# Substitutions in a nanobody designed against a VapC family toxin

The target is a type II toxin-antitoxin system VapC family toxin from Betaproteobacteria.

Target sequence: MLDTNVVSHIMQGRDAGLLARLTNLPVGQLVMSSVTLAELEYGLRRKGQPARLKNALTQVLLRMDVLPWDEKVATCYGEFCTSLEAQGINLSDFDMMIAAHALAVSAILVTRDKAFAQVPQNQYPQWKAEIW

Starting nanobody, numbered sequentially along the chain: QVQLQESGGGLVQAGGSLRLSCAASEHTSRFYVLGWFRQAPGKEREFVAAIGSVGGRTYYADSVKGRFTISRDNAKRTQYLQMSSLKPEDTAVYYCAADRLVRLIVRPEDYDYWGQGTQVTVSS

This is the structural model for those sequences.
């Protein structure tokens, strides 16, 4: 699961290393949360929908699965968020929603934010994050 | 290694319909994004429509929304562009394209594989 920052960098097209990693992946292995799509749609409209970014989002959506943030994810979010807060680990609201989504669907979170390394591996052995 | 061949182009009166087909030499399975582009004389190639690999998600240029429909039949290795309510402005060479890789490409026209094109002419 790609987080919002990673997808945003892909859409900007200025990170050759990130784009090179993606060129060798099969279509259909990458997913994003509907929360990420919401952030991208909002960000695009704040910028006045420049044609280049609108086209970039179109190409992303043609190649990635957008997973619904549903009731199952909401239950996982409640448990995960309270557990991390009890340990003094604080992420932004959207970052927490996306992290809980990745956990709930057993996806690897792909991020550039080292804050996701704070998730305790002993409590969440199924939790996986990769820095790209 | 994927070869694409368009067919179904021709001359049609304004308000008419055509169905373009694009045959592939190999399976363009759900692992390919398929698209149609067009180029009118003296103009740059422009995006027309695309169909995604997952969920059958489709996108259209604003100029063709509601008039054109893209589809695919993976078993027949063929994609289709159903064109209706054709206008003289739709006159162009139409190209099918396929993109195999997750290339989160900035420009849709940078697809990996291209057909040779089919002429569509819409008379007034």
């Amino acid at each position: 699961m790609l987080d919002t920052n990673v997808v945003s960098h892909i859409m900007q097209g200025r990170d050759a290393g990130l784009l090179a990693r993606l060129t060798n992946l099969p279509v259909g292995q990458l997913v994003m949360s509907s929360v990420t799509l919401a952030e991208l749609e909002y960000g695009l409209r704040r910028k006045g929908q420049p044609a280049r970014l609108k086209n970039a989002l179109t190409q992303v959506l043609l190649r990635m699965d957008v997973l619904p943030w549903d009731e199952k994810v909401a239950t996982c979010y409640g448990e995960f968020c309270t557990s991390l807060e009890a340990q003094g680990i604080n992420l932004s609201d959207f970052d927490m929603m996306i992290a809980a989504h990745a956990l709930a669907v057993s996806a690897i979170l792909v991020t550039r934010d080292k804050a996701f390394a704070q998730v305790p591996q002993n409590q969440y052995p199924q939790w996986k994050a990769e820095i790209w | 290694q994927v070869q694409l061949q368009e067919s179904g182009g021709g001359l049609v009166q304004a308000g008419g319909s055509l169905r373009l087909s694009c045959a592939a030499s190999e399976h363009t399975s759900r692992f390919y994004v398929l698209g149609w582009f067009r180029q009118a004389p003296g103009k740059e190639r422009e995006f027309v429509a695309a169909i995604g690999s997952v969920g059958g998600r489709t996108y259209y240029a604003d100029s063709v929304k509601g008039r054109f429909t893209i589809s695919r039949d993976n078993a027949k290795r063929t994609q289709y562009l159903q064109m209706s309510s054709l206008k003289p402005e739709d006159t162009a060479v139409y190209y099918c394209a396929a993109d195999r890789l997750v290339r989160l490409i900035v420009r849709p026209e940078d697809y990996d594989y291209w057909g040779q094109g089919t002429q569509v002419t819409v008379s007034s």

All structures and binding changes are computed predictions, unconfirmed by measurement.

## 1. Y59Q and L101G

Swapped into the starting nanobody, Y59Q and L101G boost predicted binding. In CDR2, Y59 rests against target T58, L61 and L62, whereas glutamine keeps only T58. In CDR3, glycine gives up the leucine's contact with target T23 and makes a backbone hydrogen bond to target R63. Added flexibility may let the loop reach this partner, but neither substitution is tested alone. This variant becomes the working design.

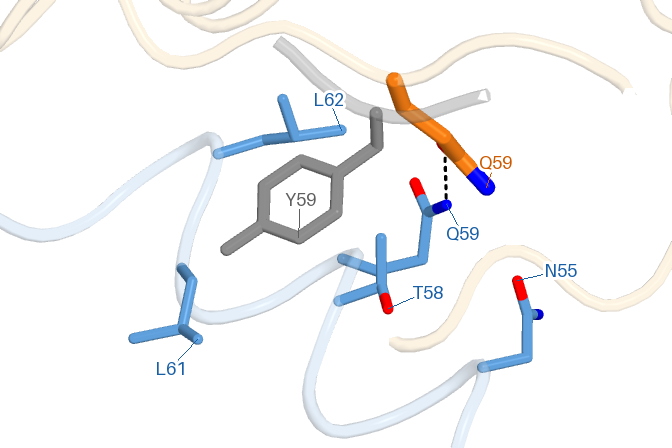
Y59Q near target T58, L61 and L62, with the old side chain gray, the new one orange and target residues blue. Here and below, any dashes link polar atoms that lie close in one sampled model; some don't hold up in repeat predictions, and the text doesn't count them.

## 2. R57M and R103L

R57M with R103L makes predicted binding much weaker. In the working design, CDR2 residue R57 lies against target L61, and CDR3 residue R103 only grazes target R63. The variant cannot be placed reliably on the target, so the contacts do not explain the cost of trading two charges for hydrophobic groups. Both arginines stay.

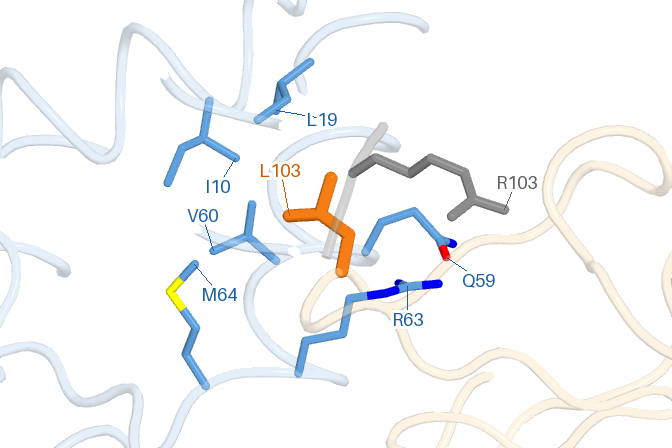
R103L laid onto the working design's pose, near target Q59, V60, R63 and M64.

## 3. V102W

In the V102W variant, modelled binding is stronger than in the working design. Valine at this CDR3 position reaches only target L22, while tryptophan also meets target I10, L30, R63 and M64. The broad indole ring appears to fill a largely hydrophobic patch that valine is too small to cover. V102W is carried forward.

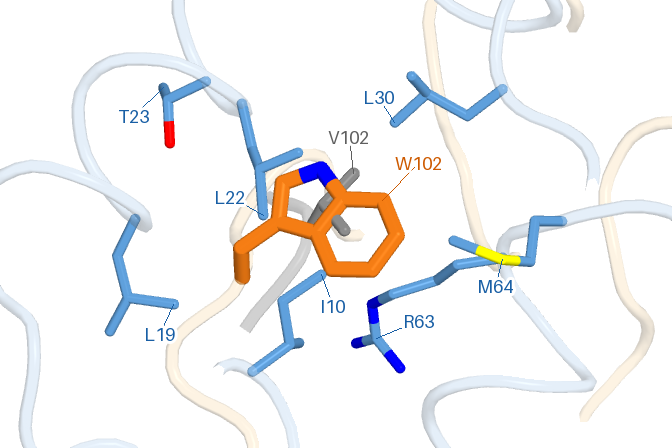
V102W among target I10, L22, L30, R63 and M64.

## 4. R57H

With R57H, the binder is predicted to perform about as well as the working design. Histidine retains the arginine's contact with target L61 and adds target V66. Elsewhere, binder A50, V54 and L104 gain target L62, G28 and M11, respectively, while L104 loses target Q59. The extra contacts bring no clear benefit, and R57 is kept.

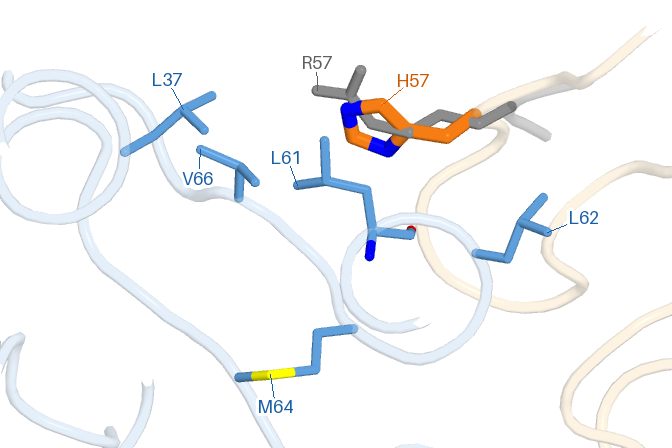
R57H beside target L61, L62 and V66.

## 5. V54H and R57I

Introducing V54H and R57I into CDR2 decreases predicted affinity. Position 54 moves from target D65 to V27 and G28, and isoleucine at 57 touches target L62 as well as L61. Binder A50 and Q59 also gain target L62, and binder V106 replaces L104 against target Q59. These contacts do not explain the decline, and the pair is dropped.

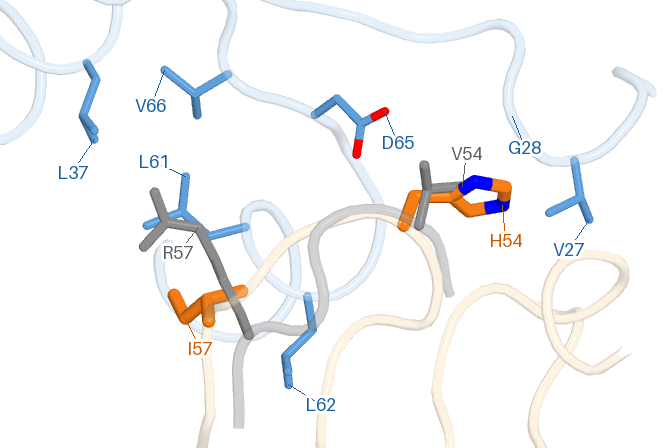
V54H and R57I near target V27, G28, L61, L62 and D65.

## 6. R100F and W102T

Swapped into the working design, R100F and W102T severely impair predicted binding. Beforehand, CDR3 residue R100 hydrogen-bonds to the backbone of target T23 and L25 and touches target V27, while W102 covers the hydrophobic patch. The variant yields no dependable bound structure. Phenylalanine cannot donate those hydrogen bonds and threonine is much smaller than tryptophan, so either substitution could contribute. Neither is kept.

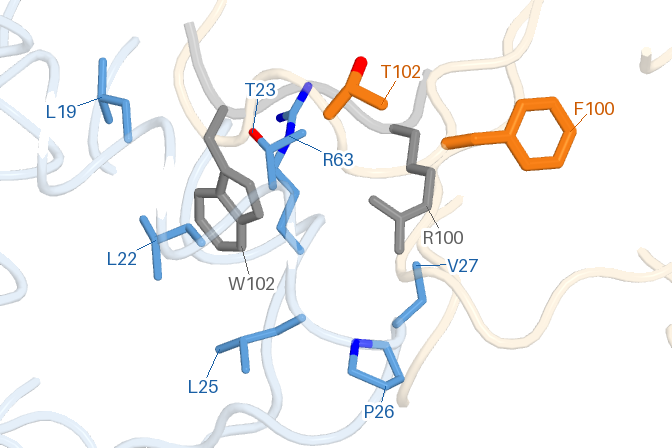
R100F and W102T laid onto the working design's pose, near target L22, T23, L25 and R63.

## 7. V33Q

V33Q makes computed binding far weaker. In CDR1, V33 sits against L62 and R63 on a target helix, and with glutamine the binder's placement becomes uncertain. A longer, polar side chain probably fits poorly where a compact hydrocarbon meets the helix. V33 stays.

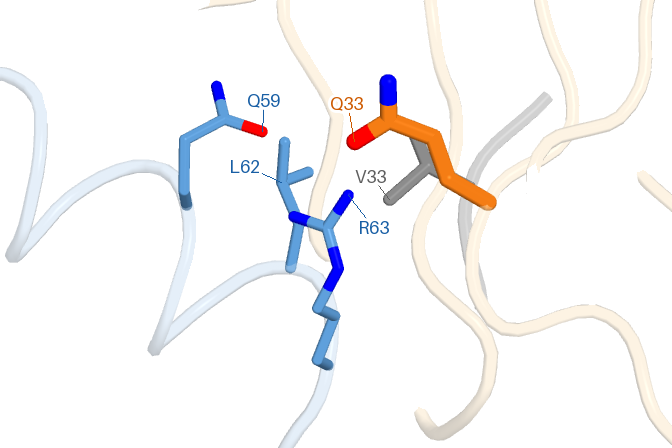
V33Q beside target Q59, L62 and R63.

## 8. W102Q

In the W102Q variant, predicted binding is weaker than in the working design. The tryptophan's contacts with target I10, L22, L30, R63 and M64 give way to a marginal touch on target T23. The binder shifts, its G101 losing the hydrogen bond to target R63 and its L104 leaving target Q59. This suggests that the ring also holds CDR3 in place. W102 is retained.

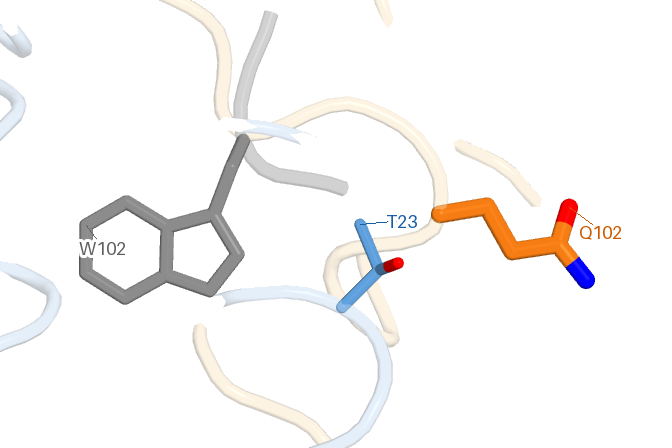
W102Q near target T23, with the previous binder laid onto the new pose.

## 9. Y32F

With Y32F, the binder is predicted to outperform the working design. Both rings at this CDR1 position lie against target V27 and R63, so the contact partners do not explain the gain. One possibility is that removing the hydroxyl avoids burying a polar group in mostly nonpolar surroundings. Y32F joins the working design.

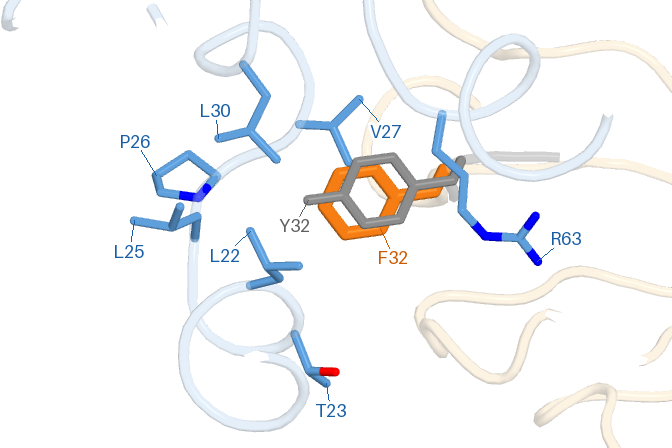
Y32F near target L25, V27, L30 and R63.

## 10. S29R

Introducing S29R leaves predicted affinity essentially unchanged. Serine and arginine both only brush target V27, although binder L104 gains a contact with target R63. This CDR1 position seems peripheral enough to accept a long, charged side chain with little effect. The working design is unchanged.

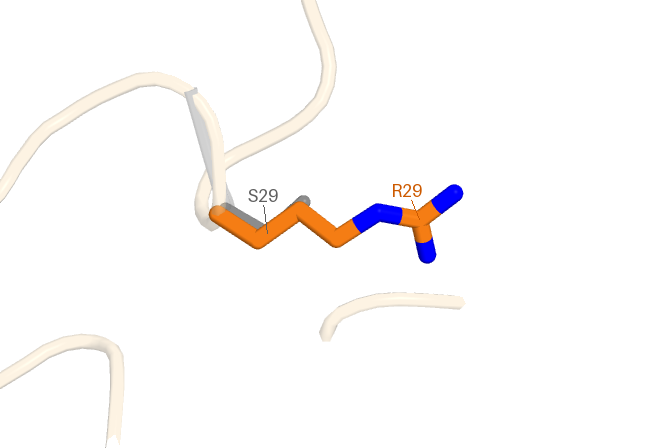
S29R, with no target residue close enough to be drawn.

## 11. R100Y

Swapped into the working design, R100Y impairs predicted binding. Tyrosine leans on target T23 but loses the arginine's hydrogen bonds to the backbone of target T23 and L25. Arginine's several donors suit exposed backbone carbonyls, and ring packing apparently does not compensate for them. R100 stays.

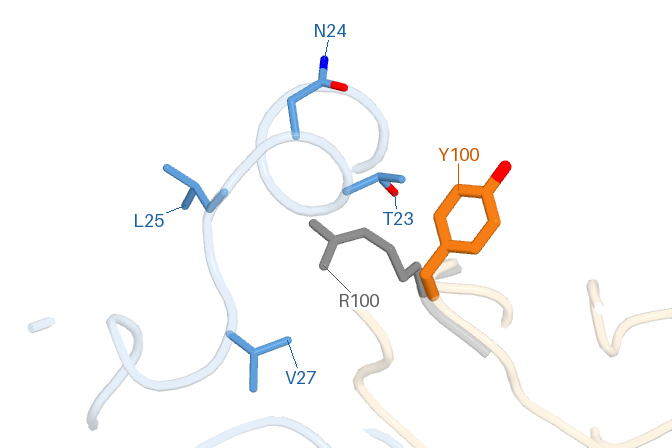
R100Y beside target T23, N24, L25 and V27.

## 12. F32L, L104E and V106L

Together, F32L, L104E and V106L make modelled binding much weaker. In the working design, F32 meets target V27 and R63, and CDR3 residue V106 meets target Q59. Nearby L104 contacts target I10, M11, A56 and Q59, with a backbone hydrogen bond to target N55. The variant has no reliably modelled contacts. Placing a charge on the largely nonpolar surface under L104 is a plausible cause, but the other substitutions may share responsibility. None is kept.

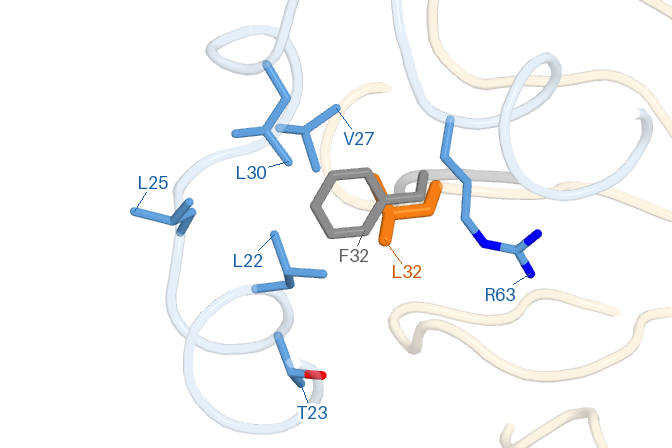
F32L near target V27, L30 and R63.

## 13. F32W and D99E

In the variant carrying F32W and D99E, predicted binding is weaker than in the working design. Tryptophan keeps target V27 and R63 and adds target L25, P26 and L30. In CDR3, glutamate preserves the aspartate's salt bridge to target R63. However, binder R100 loses its hydrogen bonds to target T23 and L25, suggesting that the added bulk disturbs a valuable neighbour. F32 and D99 remain.

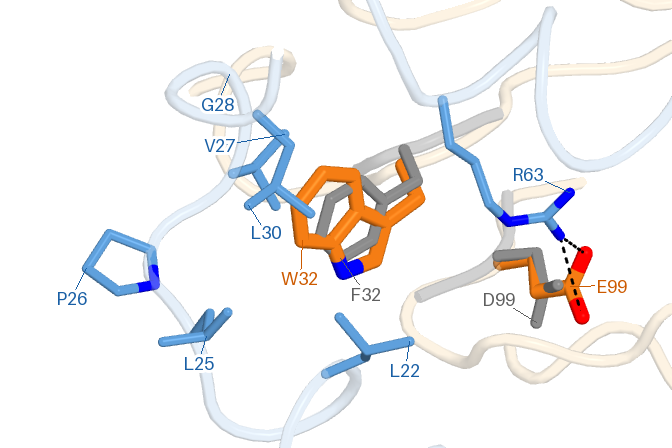
F32W and D99E near target L25, P26, V27, L30 and R63.

## 14. A50I and G52Y

With A50I and G52Y, the binder is predicted to fall far short of the working design. Both original CDR2 residues are small and lightly touch target L62, and no credible complex emerges once they are enlarged. There may be too little room against the target helix for one or both replacements. The pair is dropped.

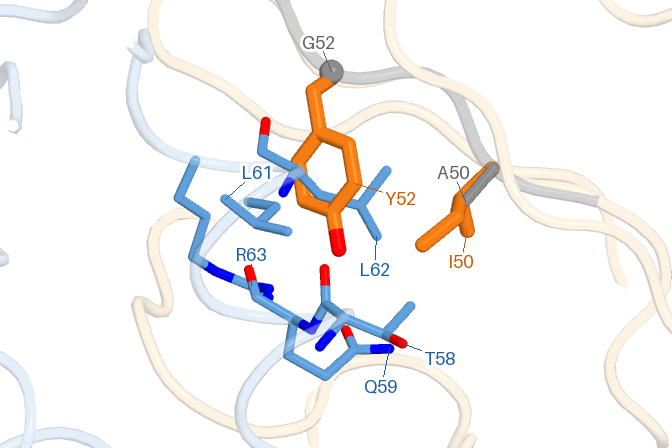
A50I and G52Y laid onto the working design's pose, near target T58, L61 and L62.

## 15. T28L, S29R and G101R

Introducing T28L, S29R and G101R increases predicted affinity. In CDR1, position 28 has no persistent target contact before or after, and R29 only skims target V27 and G28. R101 keeps the backbone hydrogen bond to target R63 and adds contact with target T23. Binder F32, A50 and V54 also gain target T23, L62 and G28, respectively. G101R is a plausible contributor, since S29R alone changes little, but its effect is not isolated. All three substitutions are carried forward.

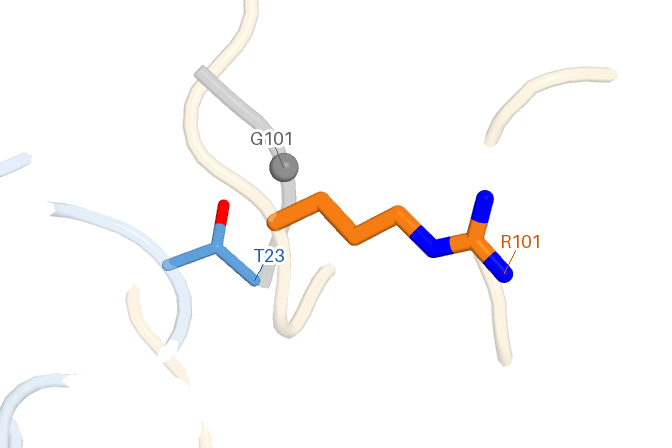
G101R beside target T23.

## 16. W102I

Swapped into the working design, W102I impairs computed binding. Isoleucine keeps target L22, L30 and R63 and the backbone hydrogen bond to target T23, but no longer reaches target I10, V60 or M64. Binder R57 also loses target L62. Hydrophobicity alone seems insufficient without the reach of the indole ring. W102 stays.

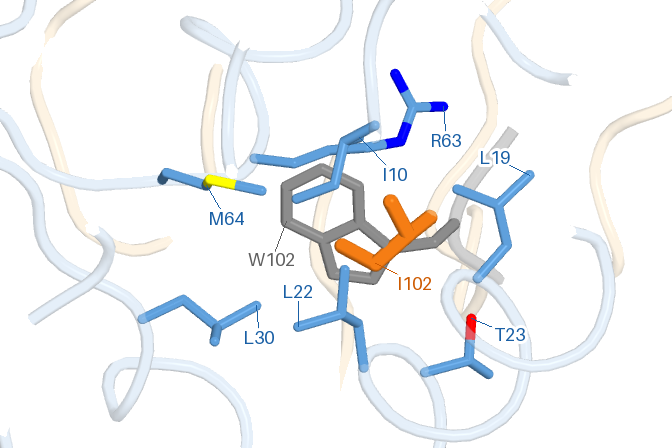
W102I among target I10, L22, L30, R63 and M64.

## 17. V54A and L104F

V54A with L104F makes predicted binding weaker. Valine's contact with target G28 becomes a faint touch on target V27, G28 and D65. Phenylalanine keeps the leucine's partners, target I10, M11 and A56, and adds target G13, Q59 and V60. Binder G55 gains a backbone hydrogen bond to target D65, while binder R57 loses target L62. Looser CDR2 packing or an awkward fit of the ring could be responsible. Neither substitution is kept.

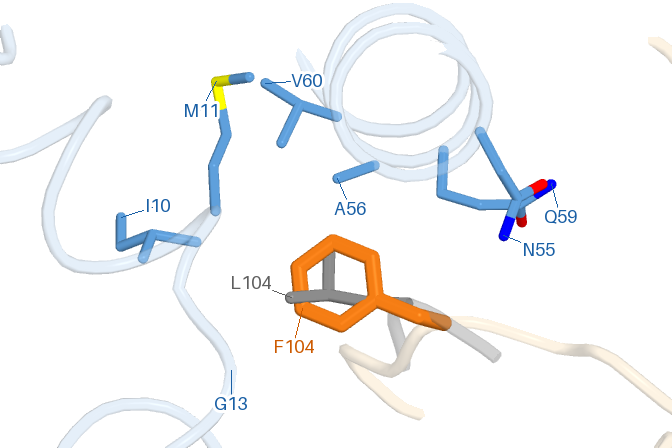
L104F among target I10, M11, G13, A56, Q59 and V60.

## The resulting nanobody

Design 15 is the best overall, with a confidently modelled interface and far better predicted binding than the starting nanobody. Its net substitutions are T28L, S29R, Y32F, Y59Q, L101R and V102W.

Final sequence: QVQLQESGGGLVQAGGSLRLSCAASEHLRRFFVLGWFRQAPGKEREFVAAIGSVGGRTQYADSVKGRFTISRDNAKRTQYLQMSSLKPEDTAVYYCAADRRWRLIVRPEDYDYWGQGTQVTVSS

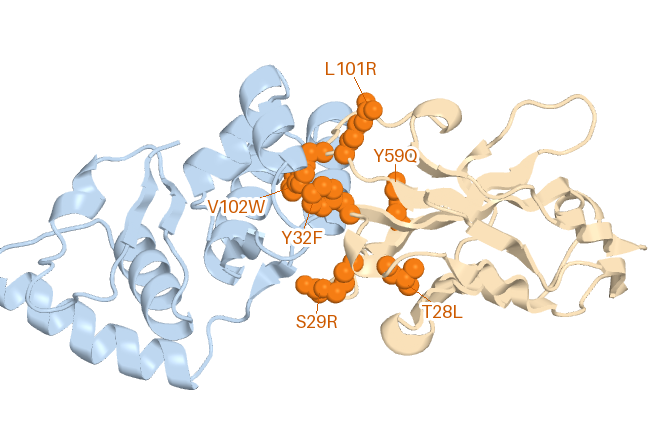
The final complex, with the target pale blue, the binder pale orange and side chains that differ from the start as orange spheres.

## What the target wants from a binder

The predictions favor a large aromatic side chain at binder position 102, spanning target I10, L22, L30, V60, R63 and M64. Tryptophan does better there than valine, isoleucine or glutamine. They also favor arginine over tyrosine at position 100, where it hydrogen-bonds to the backbone of target T23 and L25.

The favored arrangement surrounds target R63 with a salt bridge from binder D99, a backbone hydrogen bond from position 101, and packing from F32, V33 and W102. Phenylalanine is preferred to tyrosine at 32, and compact valine to glutamine at 33. Binder L104 covers nonpolar target I10, M11 and A56, while CDR2 lies along target T58, L61 and L62. Position 29 tolerates arginine, and position 57 tolerates histidine.

The predictions argue against shrinking W102, lengthening V33 into a polar residue or sacrificing the hydrogen bonds of R100. More tentatively, because these changes come only in combinations, they disfavor bulk at 50 and 52, a charge or larger ring at 104, and hydrophobic replacement of R57 and R103. Additional contacts alone do not ensure better predicted binding.